# Side-chain edits in an antibody Fv against a HalOD1 domain

The binder covers a partly helical surface of a HalOD1 output domain-containing protein from an unclassified Haladaptatus, where nonpolar side chains lie among charged ones.

Target sequence: MCANRASAVALEALVQYDDLDLDEMGLRLYDLVDPEALDSLFCHQEESAPSVEFEVCDATVHVWQSDGEIRARVNDEHD

Starting Fv: VH: EVQLVESGGGLVQPGGSLRLSCAASGYTFSDLIYHWVRQAPGKGLEWVGMIDPKKGEIRFNPNFKDRFTISADTSKNTAYLQMNSLRAEDTAVYYCATDQKPRLPIEYWGQGTLVTVSS VL: DIQMTQSPSSLSASVGDRVTITCKSSQSLFHEYLNVDLLAWYQQKPGKAPKLLIYWGDLLQSGVPSRFSGSGSGTDFTLTISSLQPEDFATYYCQQFYSTPWTFGQGTKVEIK

This is the structural model for those sequences.
Amino acid sequence: MCANRASAVALEALVQYDDLDLDEMGLRLYDLVDPEALDSLFCHQEESAPSVEFEVCDATVHVWQSDGEIRARVNDEHD
Amino acid sequence: EVQLVESGGGLVQPGGSLRLSCAASGYTFSDLIYHWVRQAPGKGLEWVGMIDPKKGEIRFNPNFKDRFTISADTSKNTAYLQMNSLRAEDTAVYYCATDQKPRLPIEYWGQGTLVTVSS
Amino acid sequence: DIQMTQSPSSLSASVGDRVTITCKSSQSLFHEYLNVDLLAWYQQKPGKAPKLLIYWGDLLQSGVPSRFSGSGSGTDFTLTISSLQPEDFATYYCQQFYSTPWTFGQGTKVEIK
Repeated sequence: MCANRASAVALEALVQYDDLDLDEMGLRLYDLVDPEALDSLFCHQEESAPSVEFEVCDATVHVWQSDGEIRARVNDEHD
Repeated sequence: EVQLVESGGGLVQPGGSLRLSCAASGYTFSDLIYHWVRQAPGKGLEWVGMIDPKKGEIRFNPNFKDRFTISADTSKNTAYLQMNSLRAEDTAVYYCATDQKPRLPIEYWGQGTLVTVSS
Repeated sequence: DIQMTQSPSSLSASVGDRVTITCKSSQSLFHEYLNVDLLAWYQQKPGKAPKLLIYWGDLLQSGVPSRFSGSGSGTDFTLTISSLQPEDFATYYCQQFYSTPWTFGQGTKVEIK
């Protein structure tokens, strides 16, 4: 079992992302993704490697499980 | 990794002044928020104030606003705590500490510098 | 200003014990838009700077052993050490970062019997 919830890990990555300010924008994590559903996808099986992506404005949030830990990254998809 | 090194502590008489420095490395200086936190001998932690160099924002614990000022010099990668009109109760270890965003916690701390206010 | 009250002020426990420390804030620390509580827990050993353990009430900092956990919401928070180890002898502080001035609890000293 993982130490942290997937929704919290994703939120931490979003808060660190410089181009977004969720509280100034009035956005909640529930406005972007179902946190209970996101949490339900991770840390159920030892060899499972789930991965989820969702978009926030001009960025992509990637959440994945690696080595029994949940990780998240926010990428800027501008060209 | 972020590294913070405080300096400028020492012995000072009541009514005196002292400037503490916090030299930062391992990250872009203006991308961090710098806090000063103090701890009197045998006591708990007390937040003194903060500066966000990117936004130009400074916040103080009201108990210190009249006597202390916080500043930063991005060209020197250094934050400062200027302490004036020092009193015996200001004797403490003063820590510099950082976070990246206001809604994230203080994560990195320096080793602290001791300020002793005594006759 | 938000007051933070920790309980107990000190405790003694044996290696392997489950240890519980509580922290109560004078007002809610829940941030509606972020959907987290703006509360952190720190460990401080003698002569050392504090070390971040947990933030947002229950999020474990990277590199912190999983025997540490946080729980609670709103005004009532708990730090739990599920199986106390000799290196956990320290003073623990809760801290709110909901509104300035940031404030800390008075600390809880954990002593190993």

Heavy- and light-chain residues carry the prefixes H: and L:, target residues have none, and numbering is sequential along each chain. All structures and binding outcomes are computational estimates, and none has been measured.

In the starting design, CDR-L2 lies against the target from Ala3 to Val15, CDR-H3 reaches Val15, Gln16, Asp18 and Asp23, and CDR-L1 touches Leu11 and the stretch from Leu22 to Tyr30. Each trial is built on and compared with the incumbent, the best design so far.

## Trial 1: L:His31Asn

L:His31Asn gives higher predicted affinity and becomes the incumbent. The histidine in CDR-L1 both packs against and hydrogen-bonds to Asp23, whereas asparagine keeps only the bond. Elsewhere, the framework residue L:Tyr55 gains a hydrogen bond to Glu12. A compact amide may suit the Asp23 carboxylate better than a ring does.

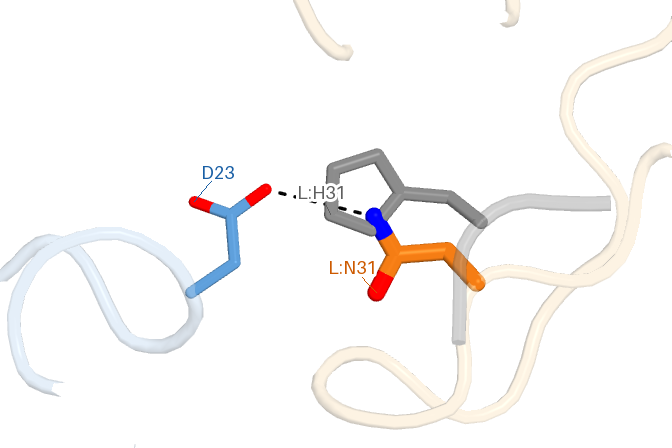
L:His31Asn beside Asp23, with the old side chain gray, the new one orange and target residues blue. Dashes in these pictures mark polar contacts in a single prediction; the text goes by what most predictions agree on, which may be fewer bonds.

## Trial 2: H:Leu104Glu/L:Asn31His/L:Asn35Gly/L:Thr100Asp

With H:Leu104Glu/L:Asn31His/L:Asn35Gly/L:Thr100Asp, predicted affinity is much lower, and the complex cannot be modelled with confidence. In the incumbent, H:Leu104 rests on Val15 and Gln16, L:Asn35 only grazes the target, and L:Thr100 makes no lasting contact. Placing a carboxylate on a nonpolar patch near Glu12 could be costly, but it cannot be separated from the other edits, which include undoing trial 1.

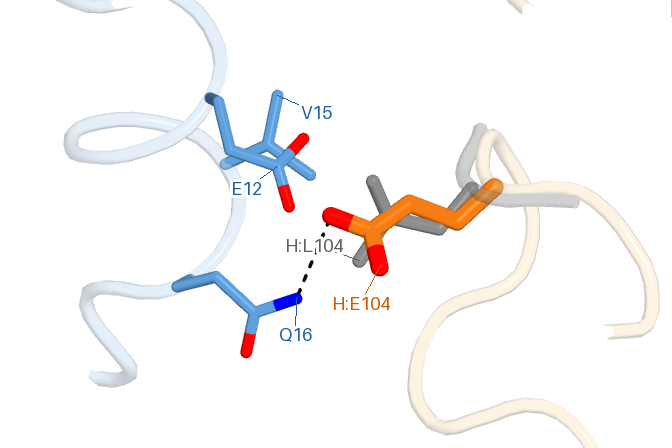
H:Leu104Glu with Glu12, Val15 and Gln16.

## Trial 3: H:Gln100Tyr/H:Lys101Leu/L:Tyr33Leu/L:Leu34Arg

Predicted affinity is far lower for H:Gln100Tyr/H:Lys101Leu/L:Tyr33Leu/L:Leu34Arg, and no reliable pose emerges. H:Gln100 starts with little contact, but leucine cannot reproduce the salt bridge from H:Lys101 to Asp18. The edits also remove the L:Tyr33 ring from Asp23 and the Gly26–Arg28 loop, and put a charge where L:Leu34 meets Leu11 and Leu22. Any of these could contribute.

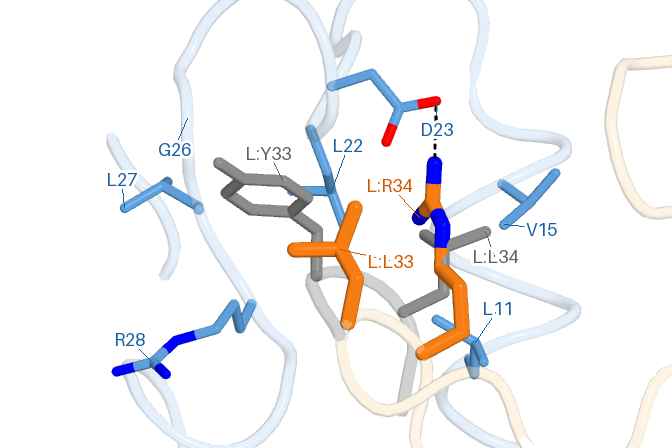
L:Tyr33Leu and L:Leu34Arg with Leu11, Leu22, Asp23 and the Gly26–Arg28 loop.

## Trial 4: H:Arg103Tyr/L:Tyr33Phe/L:Val36Phe/L:Leu59Phe

H:Arg103Tyr/L:Tyr33Phe/L:Val36Phe/L:Leu59Phe has lower predicted affinity. The new rings extend the packing: L:Phe36 reaches beyond Leu11 to Arg5 and Ala8, and L:Phe59 adds Val9 and Glu12. However, H:Tyr103 replaces the Asp23 salt bridge with a hydrogen bond and packing, position L:33 loses its backbone bond to Leu29, and L:Asn31 lets go of Asp23. The added packing apparently does not offset these polar losses.

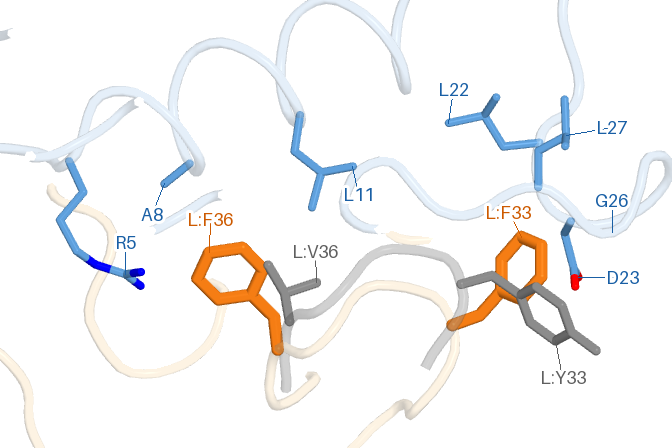
L:Tyr33Phe and L:Val36Phe with Arg5, Ala8, Leu11, Leu22 and Asp23.

## Trial 5: H:Lys101Thr/L:Asp58Asn

H:Lys101Thr/L:Asp58Asn leaves predicted affinity about the same, so the incumbent stays. Threonine still touches Val15, but the salt bridges from H:101 to Asp18 and from L:58 to Arg5 disappear, as does the backbone bond from L:Leu60 to Asn4. H:Arg103 picks up Val15 and a salt bridge to Asp21. Either this compensates, or the lost bridges contribute little.

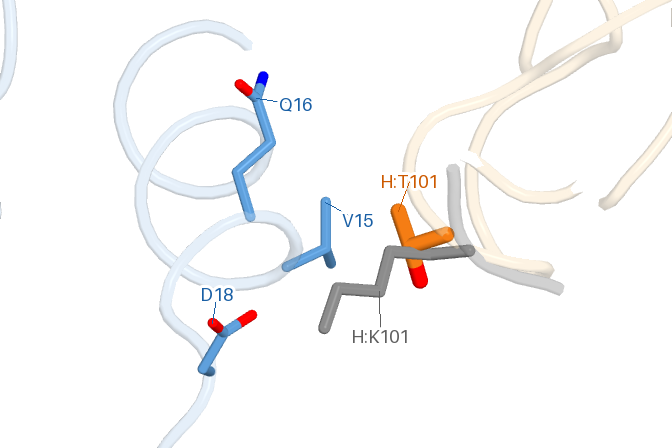
H:Lys101Thr with Val15, Gln16 and Asp18.

## Trial 6: H:Arg103Lys/L:Leu59Phe

Predicted affinity is higher with H:Arg103Lys/L:Leu59Phe, and both edits are carried forward. Lysine preserves the salt bridge to Asp23 and also packs against it. In CDR-L2, phenylalanine extends the leucine's contact with Asn4 and Ala8 to Val9 and Glu12, although L:Tyr55 loses its bond to Glu12. Unlike trial 4, this adds packing while keeping the polar contacts at Asp23, which may explain the difference. Neither edit is tested alone.

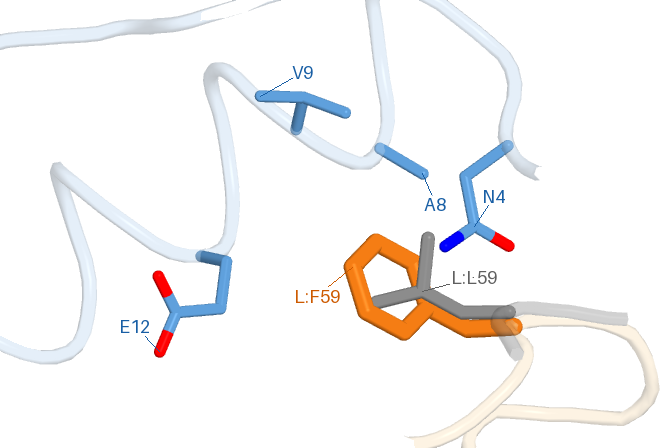
L:Leu59Phe with Asn4, Ala8, Val9 and Glu12.

## Trial 7: L:Asn31Ile

L:Asn31Ile alone results in much lower predicted affinity. Isoleucine has no side-chain donor for Asp23 and makes no stable contact with the target. H:Lys103 also stops packing on Asp23, and L:Tyr33 draws away from Gly26 and Leu27. The asparagine therefore seems to help hold neighbouring residues in place.

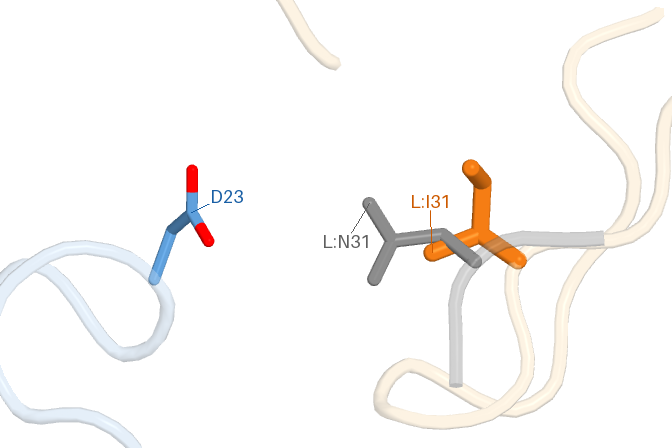
L:Asn31Ile beside Asp23.

## Trial 8: H:Leu104Met/L:Asn31Thr/L:Asn35Met/L:Leu60Gln

For H:Leu104Met/L:Asn31Thr/L:Asn35Met/L:Leu60Gln, predicted affinity is far lower. H:Met104 keeps Val15, L:Gln60 keeps the backbone bond to Asn4, and the contact at L:35 moves from Leu29 to Tyr30. L:Thr31, although polar, fails to engage Asp23, and packing by H:Lys101, H:Lys103 and L:Tyr33 thins. The resemblance to trial 7 suggests that the short, branched threonine is partly responsible.

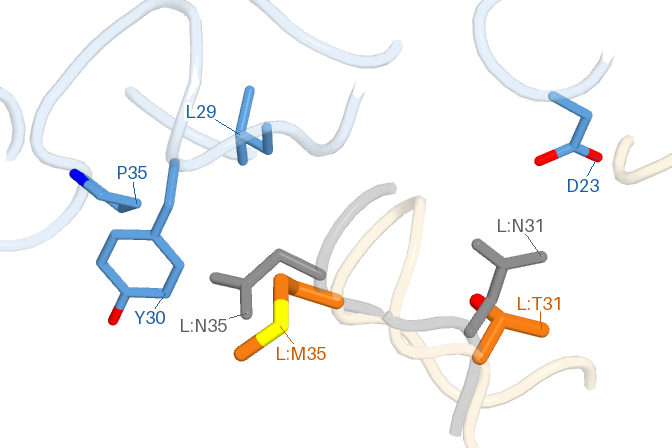
L:Asn35Met and L:Asn31Thr with Asp23, Leu29, Tyr30 and Pro35.

## Trial 9: L:Glu32Asp/L:Leu34Gly

Shortening two CDR-L1 residues with L:Glu32Asp/L:Leu34Gly gives lower predicted affinity. Aspartate no longer forms the salt bridge to Arg28, and glycine gives up the packing on Leu11 and Leu22. L:Asn31 loses Asp23 as well, perhaps because the loop is less well supported. A new salt bridge from H:Lys55 to Glu24 does not make up the difference.

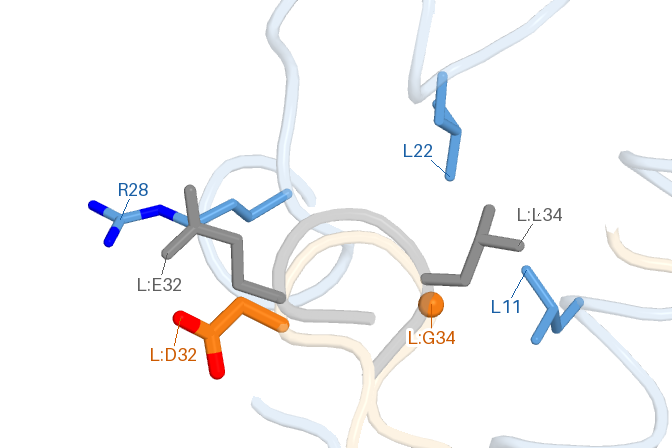
L:Leu34Gly and L:Glu32Asp with Leu11, Leu22 and Arg28.

## Trial 10: H:Gln100Thr/L:Tyr33Leu

Predicted affinity is lower for H:Gln100Thr/L:Tyr33Leu. The shorter threonine loses the hydrogen bond that H:Gln100 makes to Gln16 in this incumbent. Leucine retains the backbone bond to Leu29 and much of the tyrosine's packing, but misses Leu27, and the L:Asn31 bond to Asp23 breaks. Reduced reach at either position could account for the result.

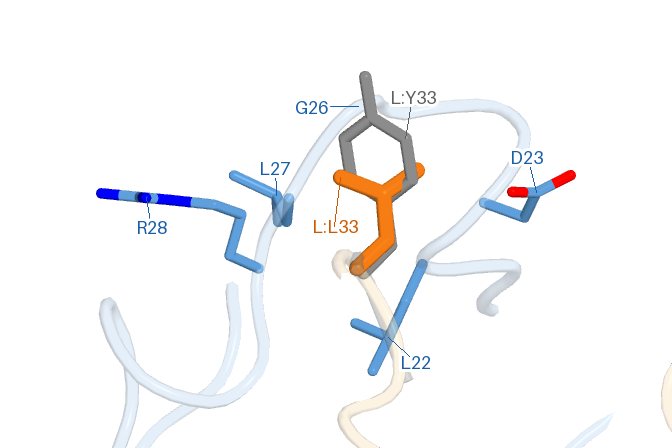
L:Tyr33Leu with Leu22, Asp23, Gly26, Leu27 and Arg28.

## Trial 11: L:Tyr33Phe/L:Leu34His/L:Trp56Ser/L:Asp58Glu

L:Tyr33Phe/L:Leu34His/L:Trp56Ser/L:Asp58Glu yields much lower predicted affinity and no dependable model of the complex. The edits at L:33 and L:58 are chemically mild. The others make L:34 more polar and remove the tryptophan that covers Leu11, Glu12 and Val15. Losing nonpolar cover around Leu11 is a plausible cause, though it is not isolated.

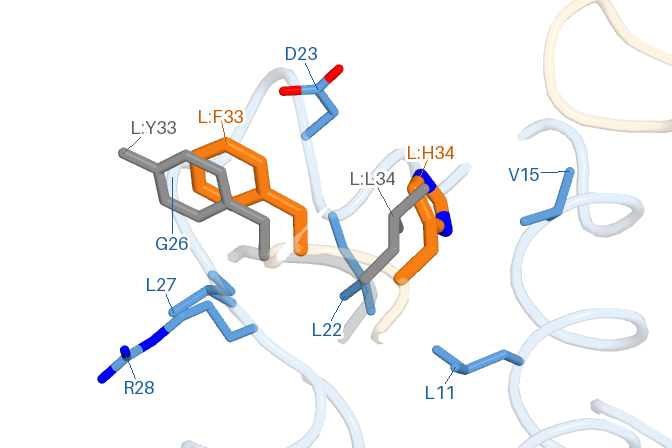
L:Tyr33Phe and L:Leu34His with Leu11, Val15, Leu22, Asp23 and the Gly26–Arg28 loop.

## Trial 12: H:Ser30Thr

Predicted affinity is essentially unchanged by H:Ser30Thr, and the edit is not kept. Neither residue at this CDR-H1 position has a steady contact with the target, so the extra methyl group probably has nothing to act on.

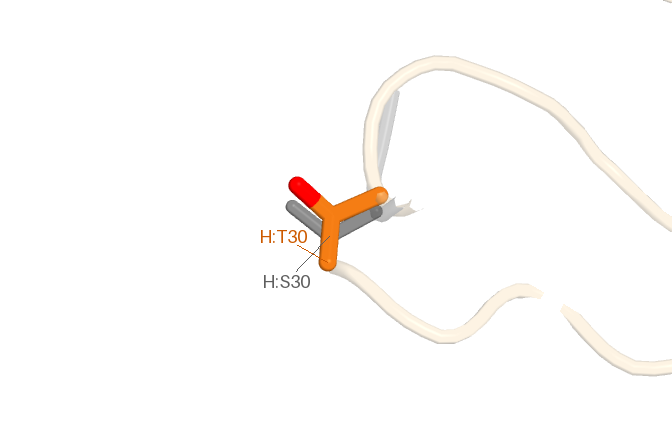
H:Ser30Thr, with no target residue close enough to be drawn.

## Trial 13: L:Tyr33Lys/L:Asp58Glu

With L:Tyr33Lys/L:Asp58Glu, predicted affinity is far lower. L:Glu58 keeps the salt bridge to Arg5 and adds packing there. L:Lys33 still touches Asp23 and Leu27 but loses Gly26, Arg28 and the backbone bond to Leu29, while L:Asn31 and L:Asn35 lose their partners. The damage centres on CDR-L1, suggesting that a flexible cation near Arg28 is a poor substitute for the ring.

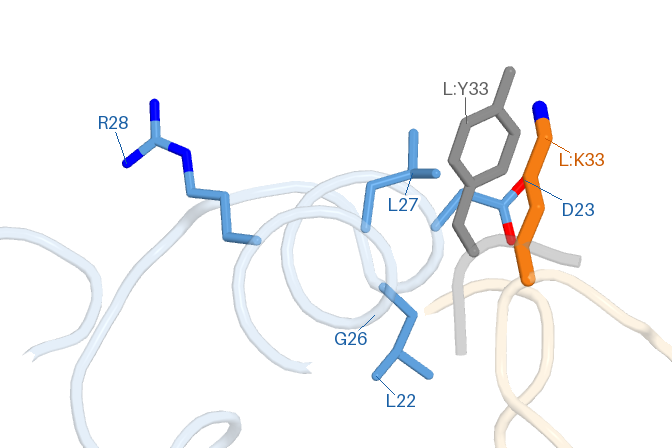
L:Tyr33Lys with Leu22, Asp23, Gly26, Leu27 and Arg28.

## Trial 14: H:Lys103Gly/L:Tyr33Arg/L:Phe59Leu/L:Leu60Trp

H:Lys103Gly/L:Tyr33Arg/L:Phe59Leu/L:Leu60Trp also has much lower predicted affinity. Glycine removes the Asp23 salt bridge, and L:Arg33 loses the same contacts as lysine does in trial 13. L:Leu59 retreats from Val9 and Glu12, and both the L:Asn31 bond to Asp23 and the H:Lys101 bridge to Asp18 vanish. New packing by L:Trp60 on Ala3 and Asn4 appears too little to compensate.

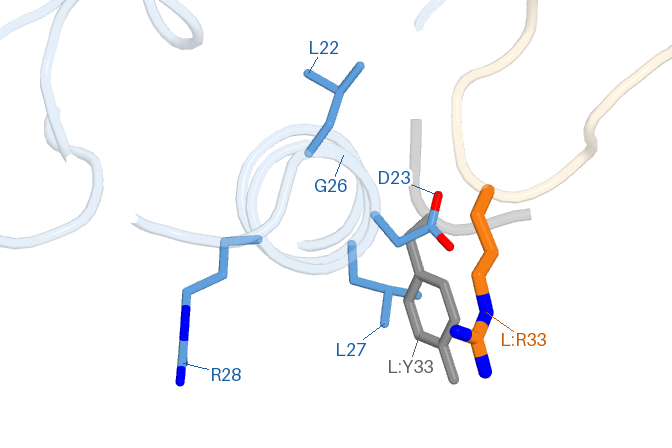
L:Tyr33Arg with Leu22, Asp23, Gly26, Leu27 and Arg28.

## Trial 15: L:Asn35Val/L:Val36Met/L:Trp56Arg/L:Phe59Ser

Predicted affinity is far lower for L:Asn35Val/L:Val36Met/L:Trp56Arg/L:Phe59Ser, whose placement on the target is uncertain. The edits alter the residues touching Leu29 and Leu11 and strip both rings from the CDR-L2 contact with the helix. Arginine could in principle pair with Glu12, but it would probably cover Leu11 and Val15 poorly. As in trial 11, the loss of L:Trp56 is one suspect among several.

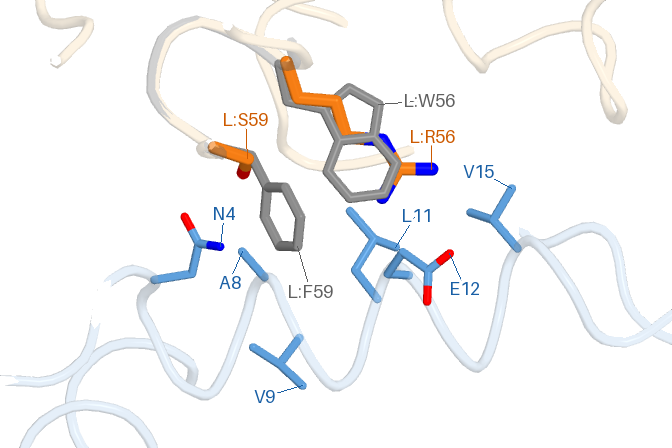
L:Trp56Arg and L:Phe59Ser, laid onto the incumbent's pose, with Asn4, Ala8, Val9, Leu11, Glu12 and Val15.

## Trial 16: H:Ile106Leu

H:Ile106Leu makes no appreciable difference to predicted affinity and is not retained. Neither side chain at this CDR-H3 position engages the target. The salt bridge from H:Lys55 to Glu24 reappears, again without an evident benefit.

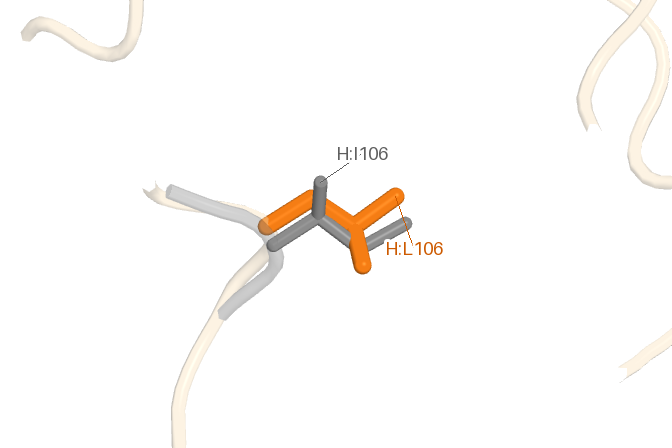
H:Ile106Leu, with no target residue near enough to be shown.

## Trial 17: H:Ser30Thr/L:Asn35Phe/L:Phe59Val/L:Leu60His

H:Ser30Thr/L:Asn35Phe/L:Phe59Val/L:Leu60His gives higher predicted affinity and becomes the incumbent. Where asparagine packs only on Leu29, L:Phe35 spans Leu29, Tyr30 and Pro35, a nonpolar patch well suited to a ring. L:Val59 keeps only Asn4, while L:Tyr55 regains its hydrogen bond to Glu12. L:His60 preserves the backbone bond to Asn4, and H:Thr30, neutral in trial 12, remains out of contact. The new ring is a likely contributor, but the light-chain edits are not separated.

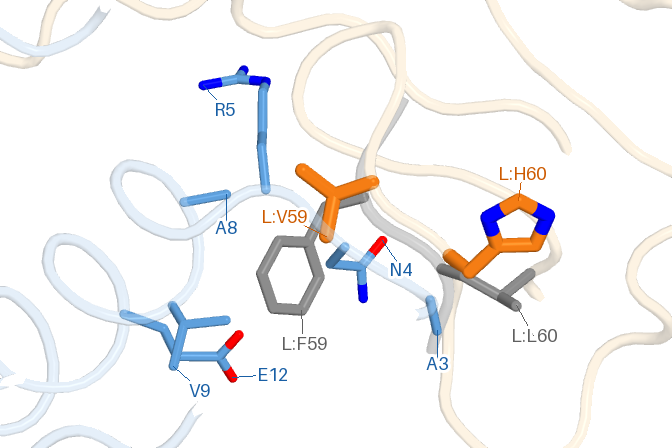
L:Phe59Val and L:Leu60His with Ala3, Asn4, Arg5, Ala8, Val9 and Glu12.

## The resulting design

The trial 17 design is the best overall, with a confidently modelled interface and much higher predicted affinity than the start. It differs from the start by H:Ser30Thr/H:Arg103Lys/L:His31Asn/L:Asn35Phe/L:Leu59Val/L:Leu60His.

Final Fv: VH: EVQLVESGGGLVQPGGSLRLSCAASGYTFTDLIYHWVRQAPGKGLEWVGMIDPKKGEIRFNPNFKDRFTISADTSKNTAYLQMNSLRAEDTAVYYCATDQKPKLPIEYWGQGTLVTVSS VL: DIQMTQSPSSLSASVGDRVTITCKSSQSLFNEYLFVDLLAWYQQKPGKAPKLLIYWGDVHQSGVPSRFSGSGSGTDFTLTISSLQPEDFATYYCQQFYSTPWTFGQGTKVEIK

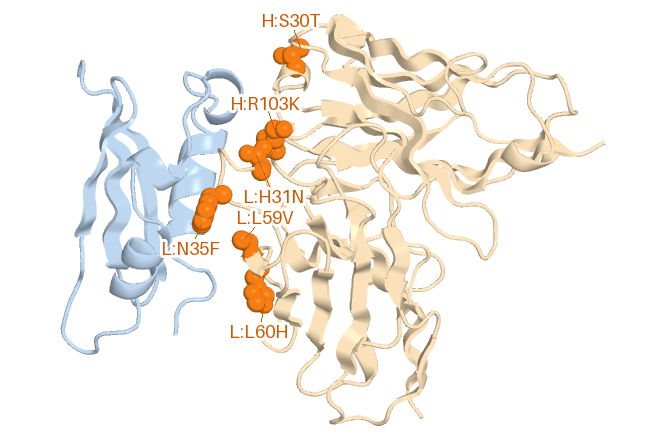
The final complex, with the target pale blue, the binder pale orange and side chains that differ from the start as orange spheres.

## What this target wants from a binder

The predictions favor polar partners for Asp23. The clearest evidence, from single edits, is for asparagine at L:31, which outperforms histidine and, by a wide margin, isoleucine. A cation at H:103 accompanies it in every improved design.

They also favor broad side-chain cover, although this evidence comes from combined edits. L:Tyr33 lies along the Gly26–Arg28 loop, and every variant replacing it has lower predicted affinity. L:Leu34, L:Val36, L:Trp56 and H:Leu104 cover the nonpolar surface formed by Leu11, Val15 and Leu22. Phenylalanine at L:35 extends the interface to Tyr30 and Pro35.

Other positions appear more tolerant. L:59 need not be large, L:60 bonds to Asn4 through the backbone with varied side chains, and conservative edits at H:30 and H:106 change little. The salt bridges to Asp18 and Arg5 persist in the final design but can be lost together at little predicted cost.

The predictions argue against branched residues at L:31, cations at L:33, small or charged replacements at L:34 and L:56, and added bulk that comes at the expense of the polar contacts with Asp23.